Designing an antibody against a DUF1874 domain-containing protein

How can one binding surface accommodate positive charges, negative charges and exposed hydrocarbon at once? This site on a bacterial DUF1874 domain-containing protein presents all three, largely on loops. Covering nonpolar groups is generally favorable, but a polar group that loses its water needs a new partner.

Target sequence: MEKSLPIAILNGAIITAEGEYSCRTISLEEAKQLVRSASNIISAVGHQATAEILTDLLETEVTLNRIDFQQETGQQALVFKLNSRPPEGVVLSRKEIEELGYQFQLLSKHL

Starting antibody Fv: VH: QVQLQQSGAELVKPGASVKLSCKASGYTGSYYRTYWVKQRPGQGLEWIGEIFPRFQEKNFNEKFKSKATLTVDKSSSTAYMQLSSLTSEDSAVYYCTRGVDMDYWGQGTLVTVSA VL: DIQMTQSPASLSVSVGETVTITCRASENIYDFLAWYQQKQGKSPQLLVYAEMPYVDGVPSRFSGSGSGTQYSLKINSLQSEDFGSYYCQHYRDDDTTFGGGTKLEIK

Computed backbone of the complex, before any changes:
Amino acid sequence: MEKSLPIAILNGAIITAEGEYSCRTISLEEAKQLVRSASNIISAVGHQATAEILTDLLETEVTLNRIDFQQETGQQALVFKLNSRPPEGVVLSRKEIEELGYQFQLLSKHL
Amino acid sequence: QVQLQQSGAELVKPGASVKLSCKASGYTGSYYRTYWVKQRPGQGLEWIGEIFPRFQEKNFNEKFKSKATLTVDKSSSTAYMQLSSLTSEDSAVYYCTRGVDMDYWGQGTLVTVSA
Amino acid sequence: DIQMTQSPASLSVSVGETVTITCRASENIYDFLAWYQQKQGKSPQLLVYAEMPYVDGVPSRFSGSGSGTQYSLKINSLQSEDFGSYYCQHYRDDDTTFGGGTKLEIK
């Protein structure tokens, strides 16, 4: 039995590998539960401000990690999208995050 | 439905200034960036700059820093770009857009600088 | 500043052919890249990159690939509605510049 793949956390849904994917919008509470139940997480979040917002929202450390991410078959990715890119060098309060607006999606790679 | 409605075509003389507008309708939130893009006839797209009024942030392509001034009227959800000291090289279509954040583009405003 | 070099500048092809358009960045952009299509006389439109799919919004004949400093857009079996101009754009940092564009013309 191979080890389970880590859940990836992405800043925007970048599909850089060929494959068959499904994607659905999920709530913040579902996203928190997904992360909480995961055995391991890999961050592919390339903007510091976004990593800080995710850490606040998910109540789990999400680090800045600029990597060339490729999703593997069978891997789930938690996709985070803000309605606008946050400003660099500004730590947003929870109220400012809610005002900016955001969405979580679950991206699954089937092939 | 969000739409970005831009002001009408402008015919202006060299040395003048022009102020272009971009009104967002279907208002989707109080917090968003507006990007401005230039396209000369038969040429590619050039990023001019962007404005994020909630955080008083403006970013510019260095080429346009002294050419363009960006402002927003929050009460009318209208972004503005003023182009100064116009020359024939400023003759172009100018777009406002939500950029990579969302796929919304204005219809473009043609500016023609003619002696 | 990150420079985006797009090639070819223009391409004359027939319906049914397959084309590849490339963008090279002067620095690693970590997949922070978007592709746009602009039909003549129209505003650009985001073609598809990483925004979620619009799974039923972009024909499967379009595919993106690449990493690091080199990225490609491939169009399999061109259709008549695919002619126009294509642009890449990076958005790694707070400057978000475009490639020079590729004009795709009917042969």

The structures and binding effects described here are computed predictions, not measurements. Antibody residues carry H: for the heavy chain or L: for the light chain, while target residues have no prefix. Numbering is sequential along each chain, and the CDRs are the antibody's binding loops.

Q: What does H:Y35D + L:A50G do to the starting design?

A: It makes binding far less likely, by the model. Originally H:Y35 in CDR-H1 hydrogen-bonds to R85, and L:A50 in CDR-L2 grazes A13, I14 and I15. Aspartate could attract arginine but may be too short to replace tyrosine here, while glycine may loosen its loop. The candidate has no reliable placement, so its new contacts are unknown.

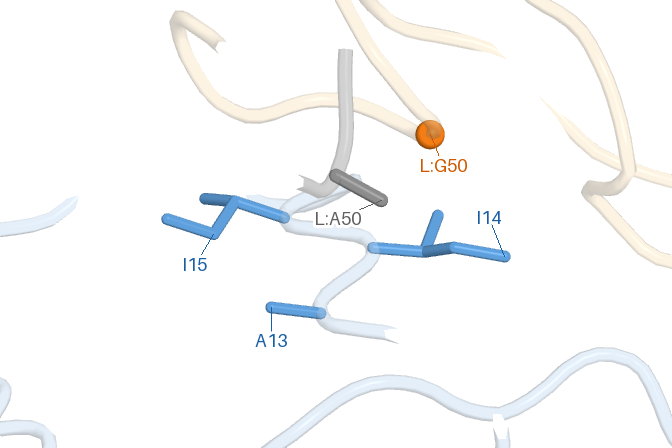
L:A50G overlaid on the earlier pose near A13, I14 and I15, with the old side chain gray, the new residue orange and target residues blue. These views use one predicted model apiece and draw its polar contacts as dashes; some don't hold up in repeat predictions, and the text doesn't count them.

Q: How does H:R33Q + L:A50M fare?

A: The model rates it much less likely to bind. Despite lying near a like charge, H:R33 in CDR-H1 rests against R85 and hydrogen-bonds to the backbone of R85 and P86. Glutamine may not reproduce those bonds, or methionine may crowd the space beside A13 to I15.

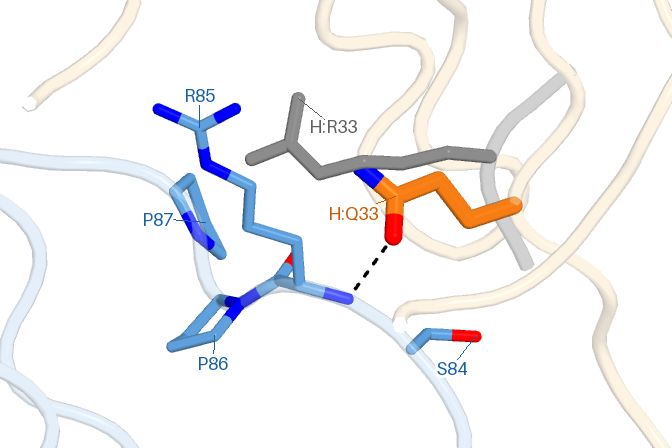
H:R33Q beside S84, R85, P86 and P87.

Q: What about H:R98P on its own?

A: Binding becomes far less likely in the prediction. H:R98 has no consistent contact with the target, so contacts do not explain this. Proline restricts the backbone and lacks an amide hydrogen, which could distort CDR-H3 from its base.

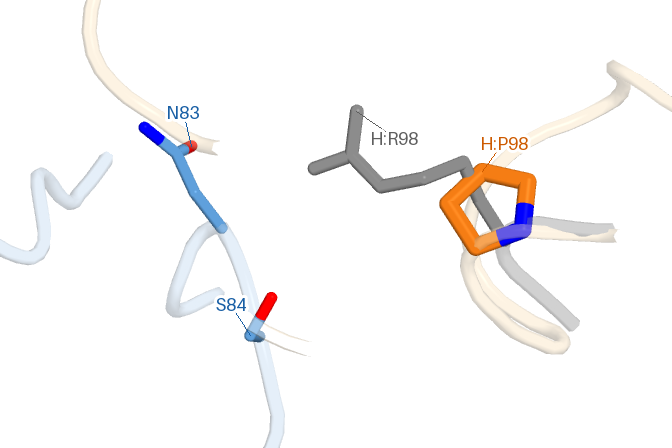
H:R98P overlaid on the earlier pose near N83 and S84.

Q: What follows from L:Y30P + L:P53Y?

A: This candidate is much less likely to bind, by the model. L:Y30 in CDR-L1 lies against R66 and I67, whereas L:P53 in CDR-L2 only brushes I15. Losing the tyrosine's packing is a plausible cost, and adding or removing proline could reshape either loop.

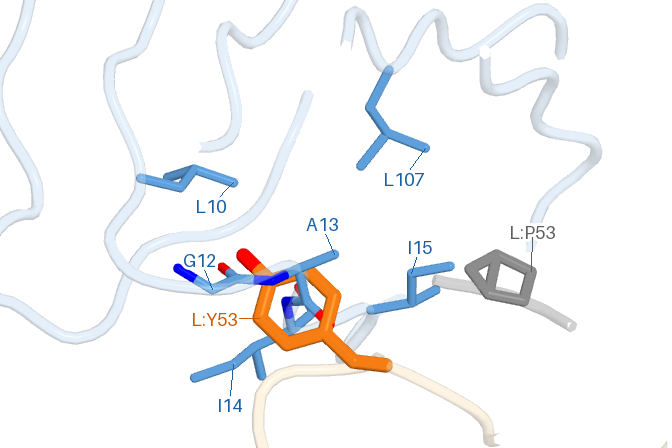
L:P53Y overlaid on the earlier pose near A13, I14, I15 and L107.

Q: How does the model judge L:D31S + L:D93R?

A: It finds binding far less likely. L:D31 in CDR-L1 touches I14 and sits near the like charge of D68, a repulsion that serine should relieve. However, L:D93 in CDR-L3 forms a salt bridge with R66, and reversing its charge may turn that attraction into repulsion.

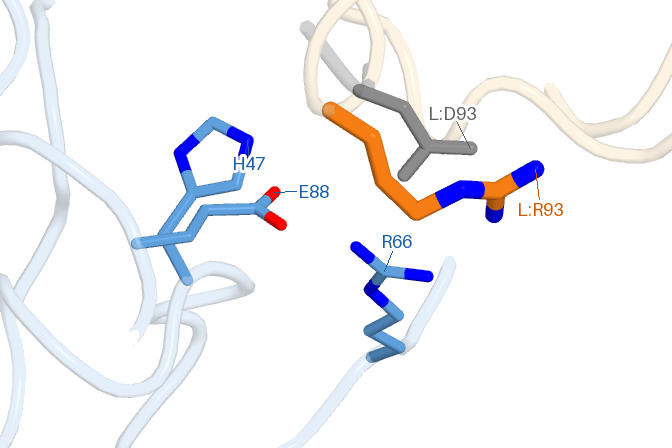
L:D93R overlaid on the earlier pose near H47, R66 and E88.

Q: What happens with H:Y31K + H:E57R?

A: The predicted chance of binding drops sharply. H:Y31 in CDR-H1 both leans on E99 and hydrogen-bonds to it, while H:E57 in CDR-H2 touches P87. Lysine complements the charge of E99 but lacks the ring's broad face, and the added arginine may be unwelcome in a loop already carrying H:R54.

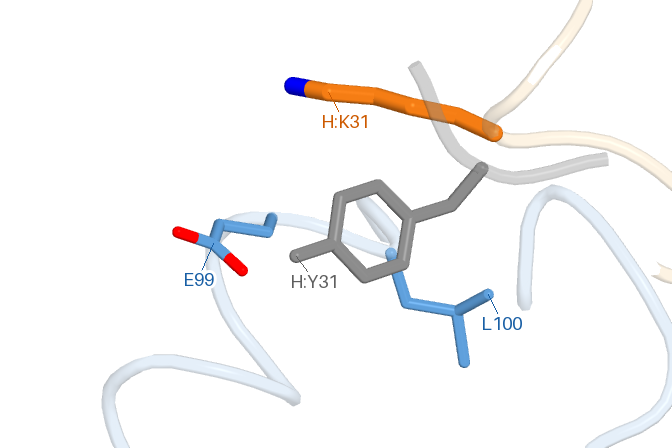
H:Y31K overlaid on the earlier pose near E99 and L100.

Q: What about L:D31F on its own?

A: This candidate is more likely to bind, by the model, and replaces the starting design as the best design so far. The aspartate touches I14 but places a negative charge near D68. Phenylalanine keeps the I14 contact and also spreads across T16, D68 and F69. Removing the repulsion and covering a partly nonpolar patch probably both help.

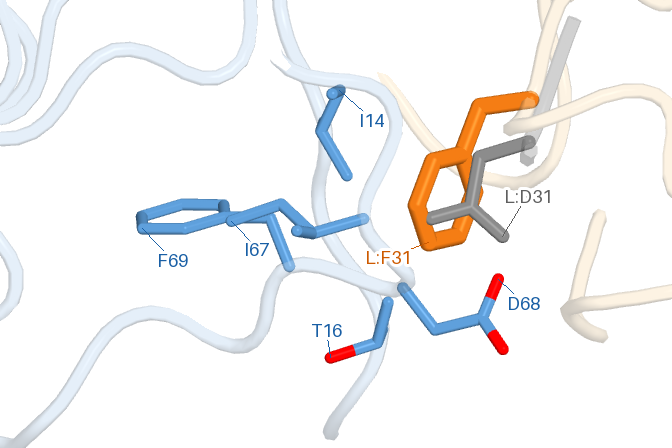
L:D31F beside I14, T16, D68 and F69.

Q: With L:D31F carried forward, what does L:Y30T + L:E51H do?

A: It leaves the antibody far less likely to bind, according to the model. Threonine probably cannot span R66 and I67 as L:Y30 does. L:E51 in CDR-L2 rests on I15, and histidine changes both shape and charge there, so either substitution could be responsible.

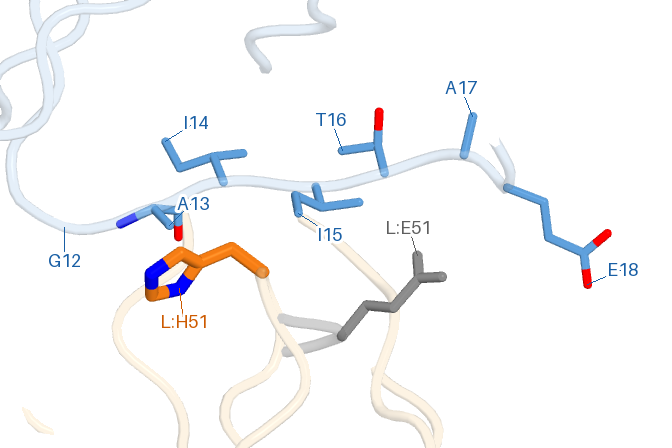
L:E51H overlaid on the earlier pose near I14, I15 and T16.

Q: How does H:D101Q + L:N28S compare?

A: Predicted binding is much less likely. H:D101 in CDR-H3 fits against S84 and hydrogen-bonds to it and to the R85 backbone. In the best design so far, L:N28 in CDR-L1 also hydrogen-bonds to D68. Such bonds depend on distance and direction, so lengthening one side chain and shortening the other may break them.

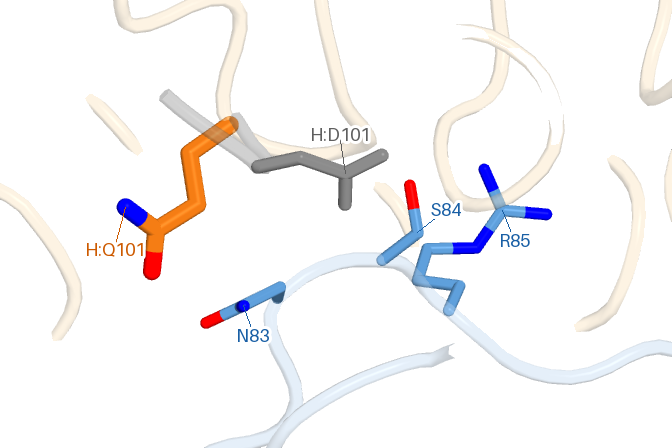
H:D101Q overlaid on the earlier pose near N83, S84 and R85.

Q: What comes of H:Y32E + L:F31V?

A: The model considers the result far less likely to bind. Valine is nonpolar but probably too small to cover I14, T16, D68 and F69 as phenylalanine does. H:Y32 in CDR-H1 only skims S84, though replacing its ring with a charge could disturb the loop.

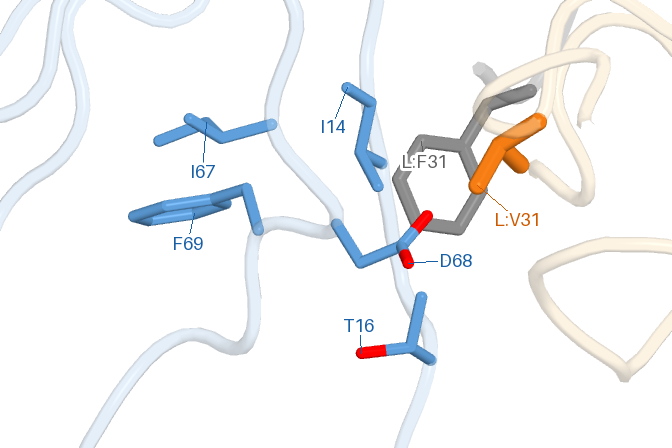
L:F31V beside I14, T16, D68 and F69.

Q: Where does H:Y31R + H:F52H lead?

A: To a much lower modelled likelihood of binding. Like lysine earlier, arginine replaces the tyrosine that meets E99, hinting that opposite charge alone is not enough, although neither is tested singly. H:F52 in CDR-H2 lies against P87 and L100, nonpolar partners that may suit the more polar histidine poorly.

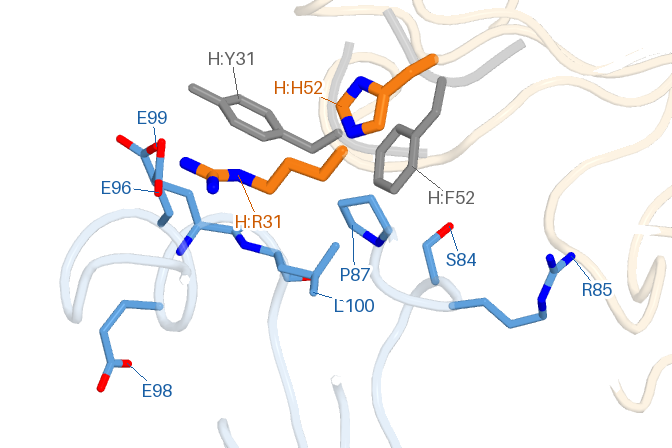
H:Y31R + H:F52H overlaid on the earlier pose near P87, E99 and L100.

Q: What does H:Y32L do alone?

A: It makes binding far less likely, by the model. The tyrosine's faint contact with S84 does not account for so large an effect. Its ring may instead support CDR-H1, positioning H:Y31 and H:R33 in a way that neither leucine nor the earlier glutamate can.

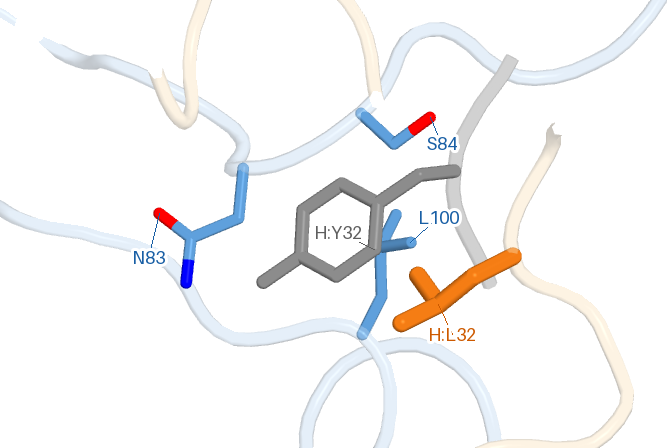
H:Y32L beside N83, S84 and L100.

Q: How does L:Y30F + L:R92S turn out?

A: By the model, it is much less likely to bind. Phenylalanine retains the ring that meets R66 and I67, losing only a hydroxyl. L:R92 in CDR-L3 lies along R66 and makes a backbone hydrogen bond to H47. Serine could keep that bond but would offer little packing surface. The cost of the missing hydroxyl cannot be separated from this.

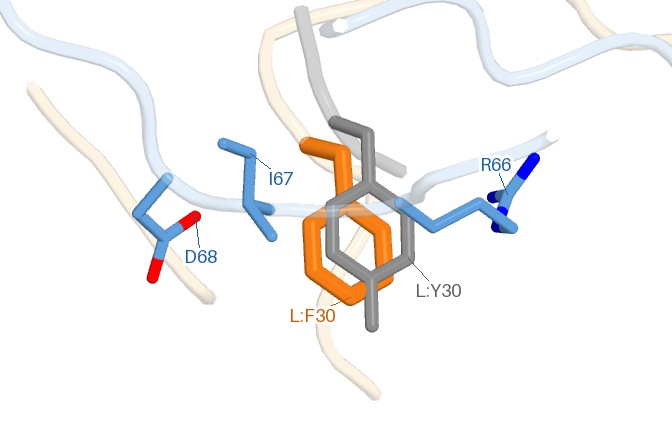
L:Y30F beside R66, I67 and D68.

Q: What is the effect of H:D101T + L:F31M?

A: The computed likelihood of binding falls steeply. Threonine may fail to reproduce the aspartate's hydrogen bonds to S84 and the R85 backbone. Methionine is nonpolar, but its flexible chain may cover the patch around I14 less well than a flat ring.

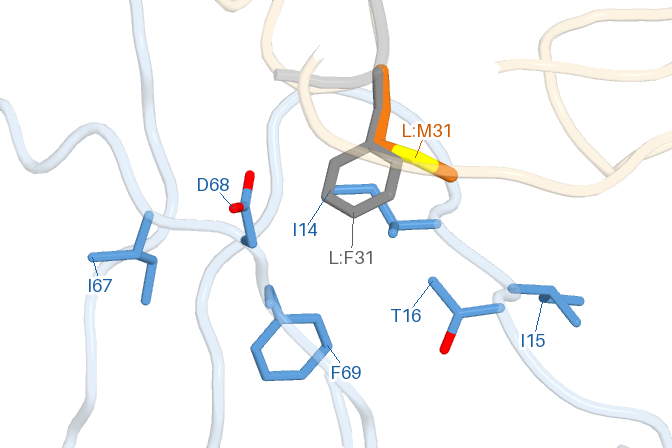
L:F31M overlaid on the earlier pose near I14, T16, D68 and F69.

Q: And L:N28F by itself?

A: This candidate is far less likely to bind in the prediction. A phenylalanine side chain cannot make the asparagine's hydrogen bond to D68, which may leave that carboxylate short of a partner. A ring is favored three residues along, so the preference appears very local.

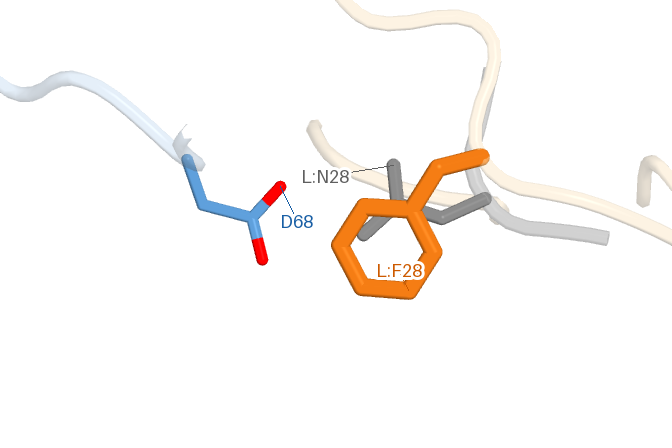
L:N28F overlaid on the earlier pose near D68.

Q: What happens with H:R33S + L:D93Y?

A: The model judges binding much less likely. Serine is probably too short to reach the backbone of R85 and P86, and tyrosine cannot preserve the salt bridge to R66. Both candidates that replace H:R33 fare poorly, but each carries a second substitution.

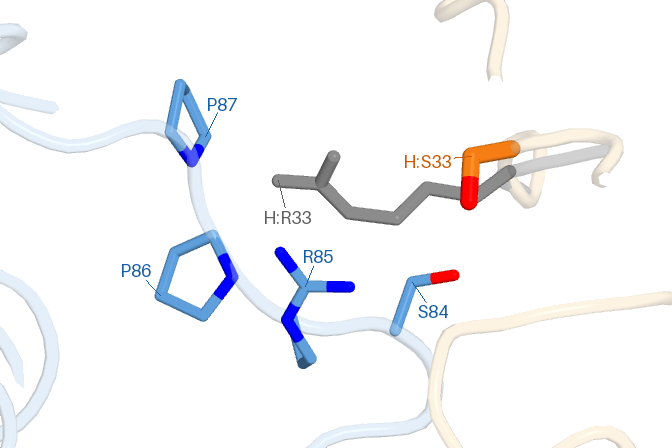
H:R33S overlaid on the earlier pose near S84, R85, P86 and P87.

Q: How does L:R92I + L:T96L fare?

A: It is more likely to bind, by the model, and both CDR-L3 substitutions are kept. L:I92 preserves the packing against R66 and the backbone hydrogen bond to H47, adds a backbone bond to R66, and removes a positive charge beside it. Where L:T96 has no lasting contact, L:L96 rests against R85. Elsewhere H:V100 also comes to touch R85, while L:D93 loses its salt bridge to R66. Less repulsion and fuller enclosure of R85 may outweigh that loss, though neither substitution can be credited alone.

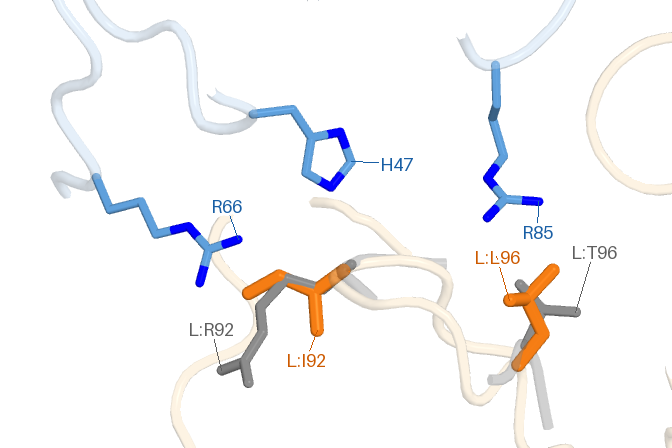
L:R92I + L:T96L beside H47, R66 and R85.

The best design overall carries L:D31F + L:R92I + L:T96L. By the model, it is far more likely to bind than the starting design, and its interface is predicted with confidence.

Final sequence: VH: QVQLQQSGAELVKPGASVKLSCKASGYTGSYYRTYWVKQRPGQGLEWIGEIFPRFQEKNFNEKFKSKATLTVDKSSSTAYMQLSSLTSEDSAVYYCTRGVDMDYWGQGTLVTVSA VL: DIQMTQSPASLSVSVGETVTITCRASENIYFFLAWYQQKQGKSPQLLVYAEMPYVDGVPSRFSGSGSGTQYSLKINSLQSEDFGSYYCQHYIDDDLTFGGGTKLEIK

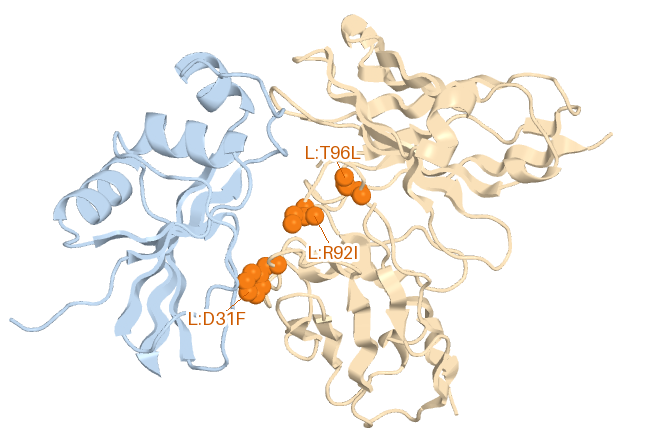
The whole final complex, with the target pale blue, the antibody pale orange and the side chains of L:D31F + L:R92I + L:T96L as orange spheres.

So what does this target want from a binder? The predictions favor surrounding R85 with both polar and nonpolar partners. H:E50 and L:D94 supply salt bridges, H:Y35 adds a hydrogen bond, and H:V100 and L:L96 provide aliphatic packing. The long H:R33 and the short, acidic H:D101 hydrogen-bond along the loop from S84 to P86. Nearby, the rings of H:F52 and H:F55 together cover P87, V90, L92 and L100, while H:Y31 bonds to E99 and H:R54 pairs with E96.

On the light chain, the predictions favor aromatic side chains at L:F31 against I14, T16 and D68, at L:Y30 along R66 to D68, and at L:F32 over G46 and H47. They also favor a hydrogen-bonding amide at L:N28 and, together with L:L96, the uncharged bulk of L:I92 beside R66.

They argue against like charges beside D68 or R66 and, less directly, against trading contact rings for charges or changing the reach of hydrogen-bonding side chains. They also caution against treating H:Y32 and H:R98 as free to vary, since residues that hardly meet the target may still hold the binding loops in shape.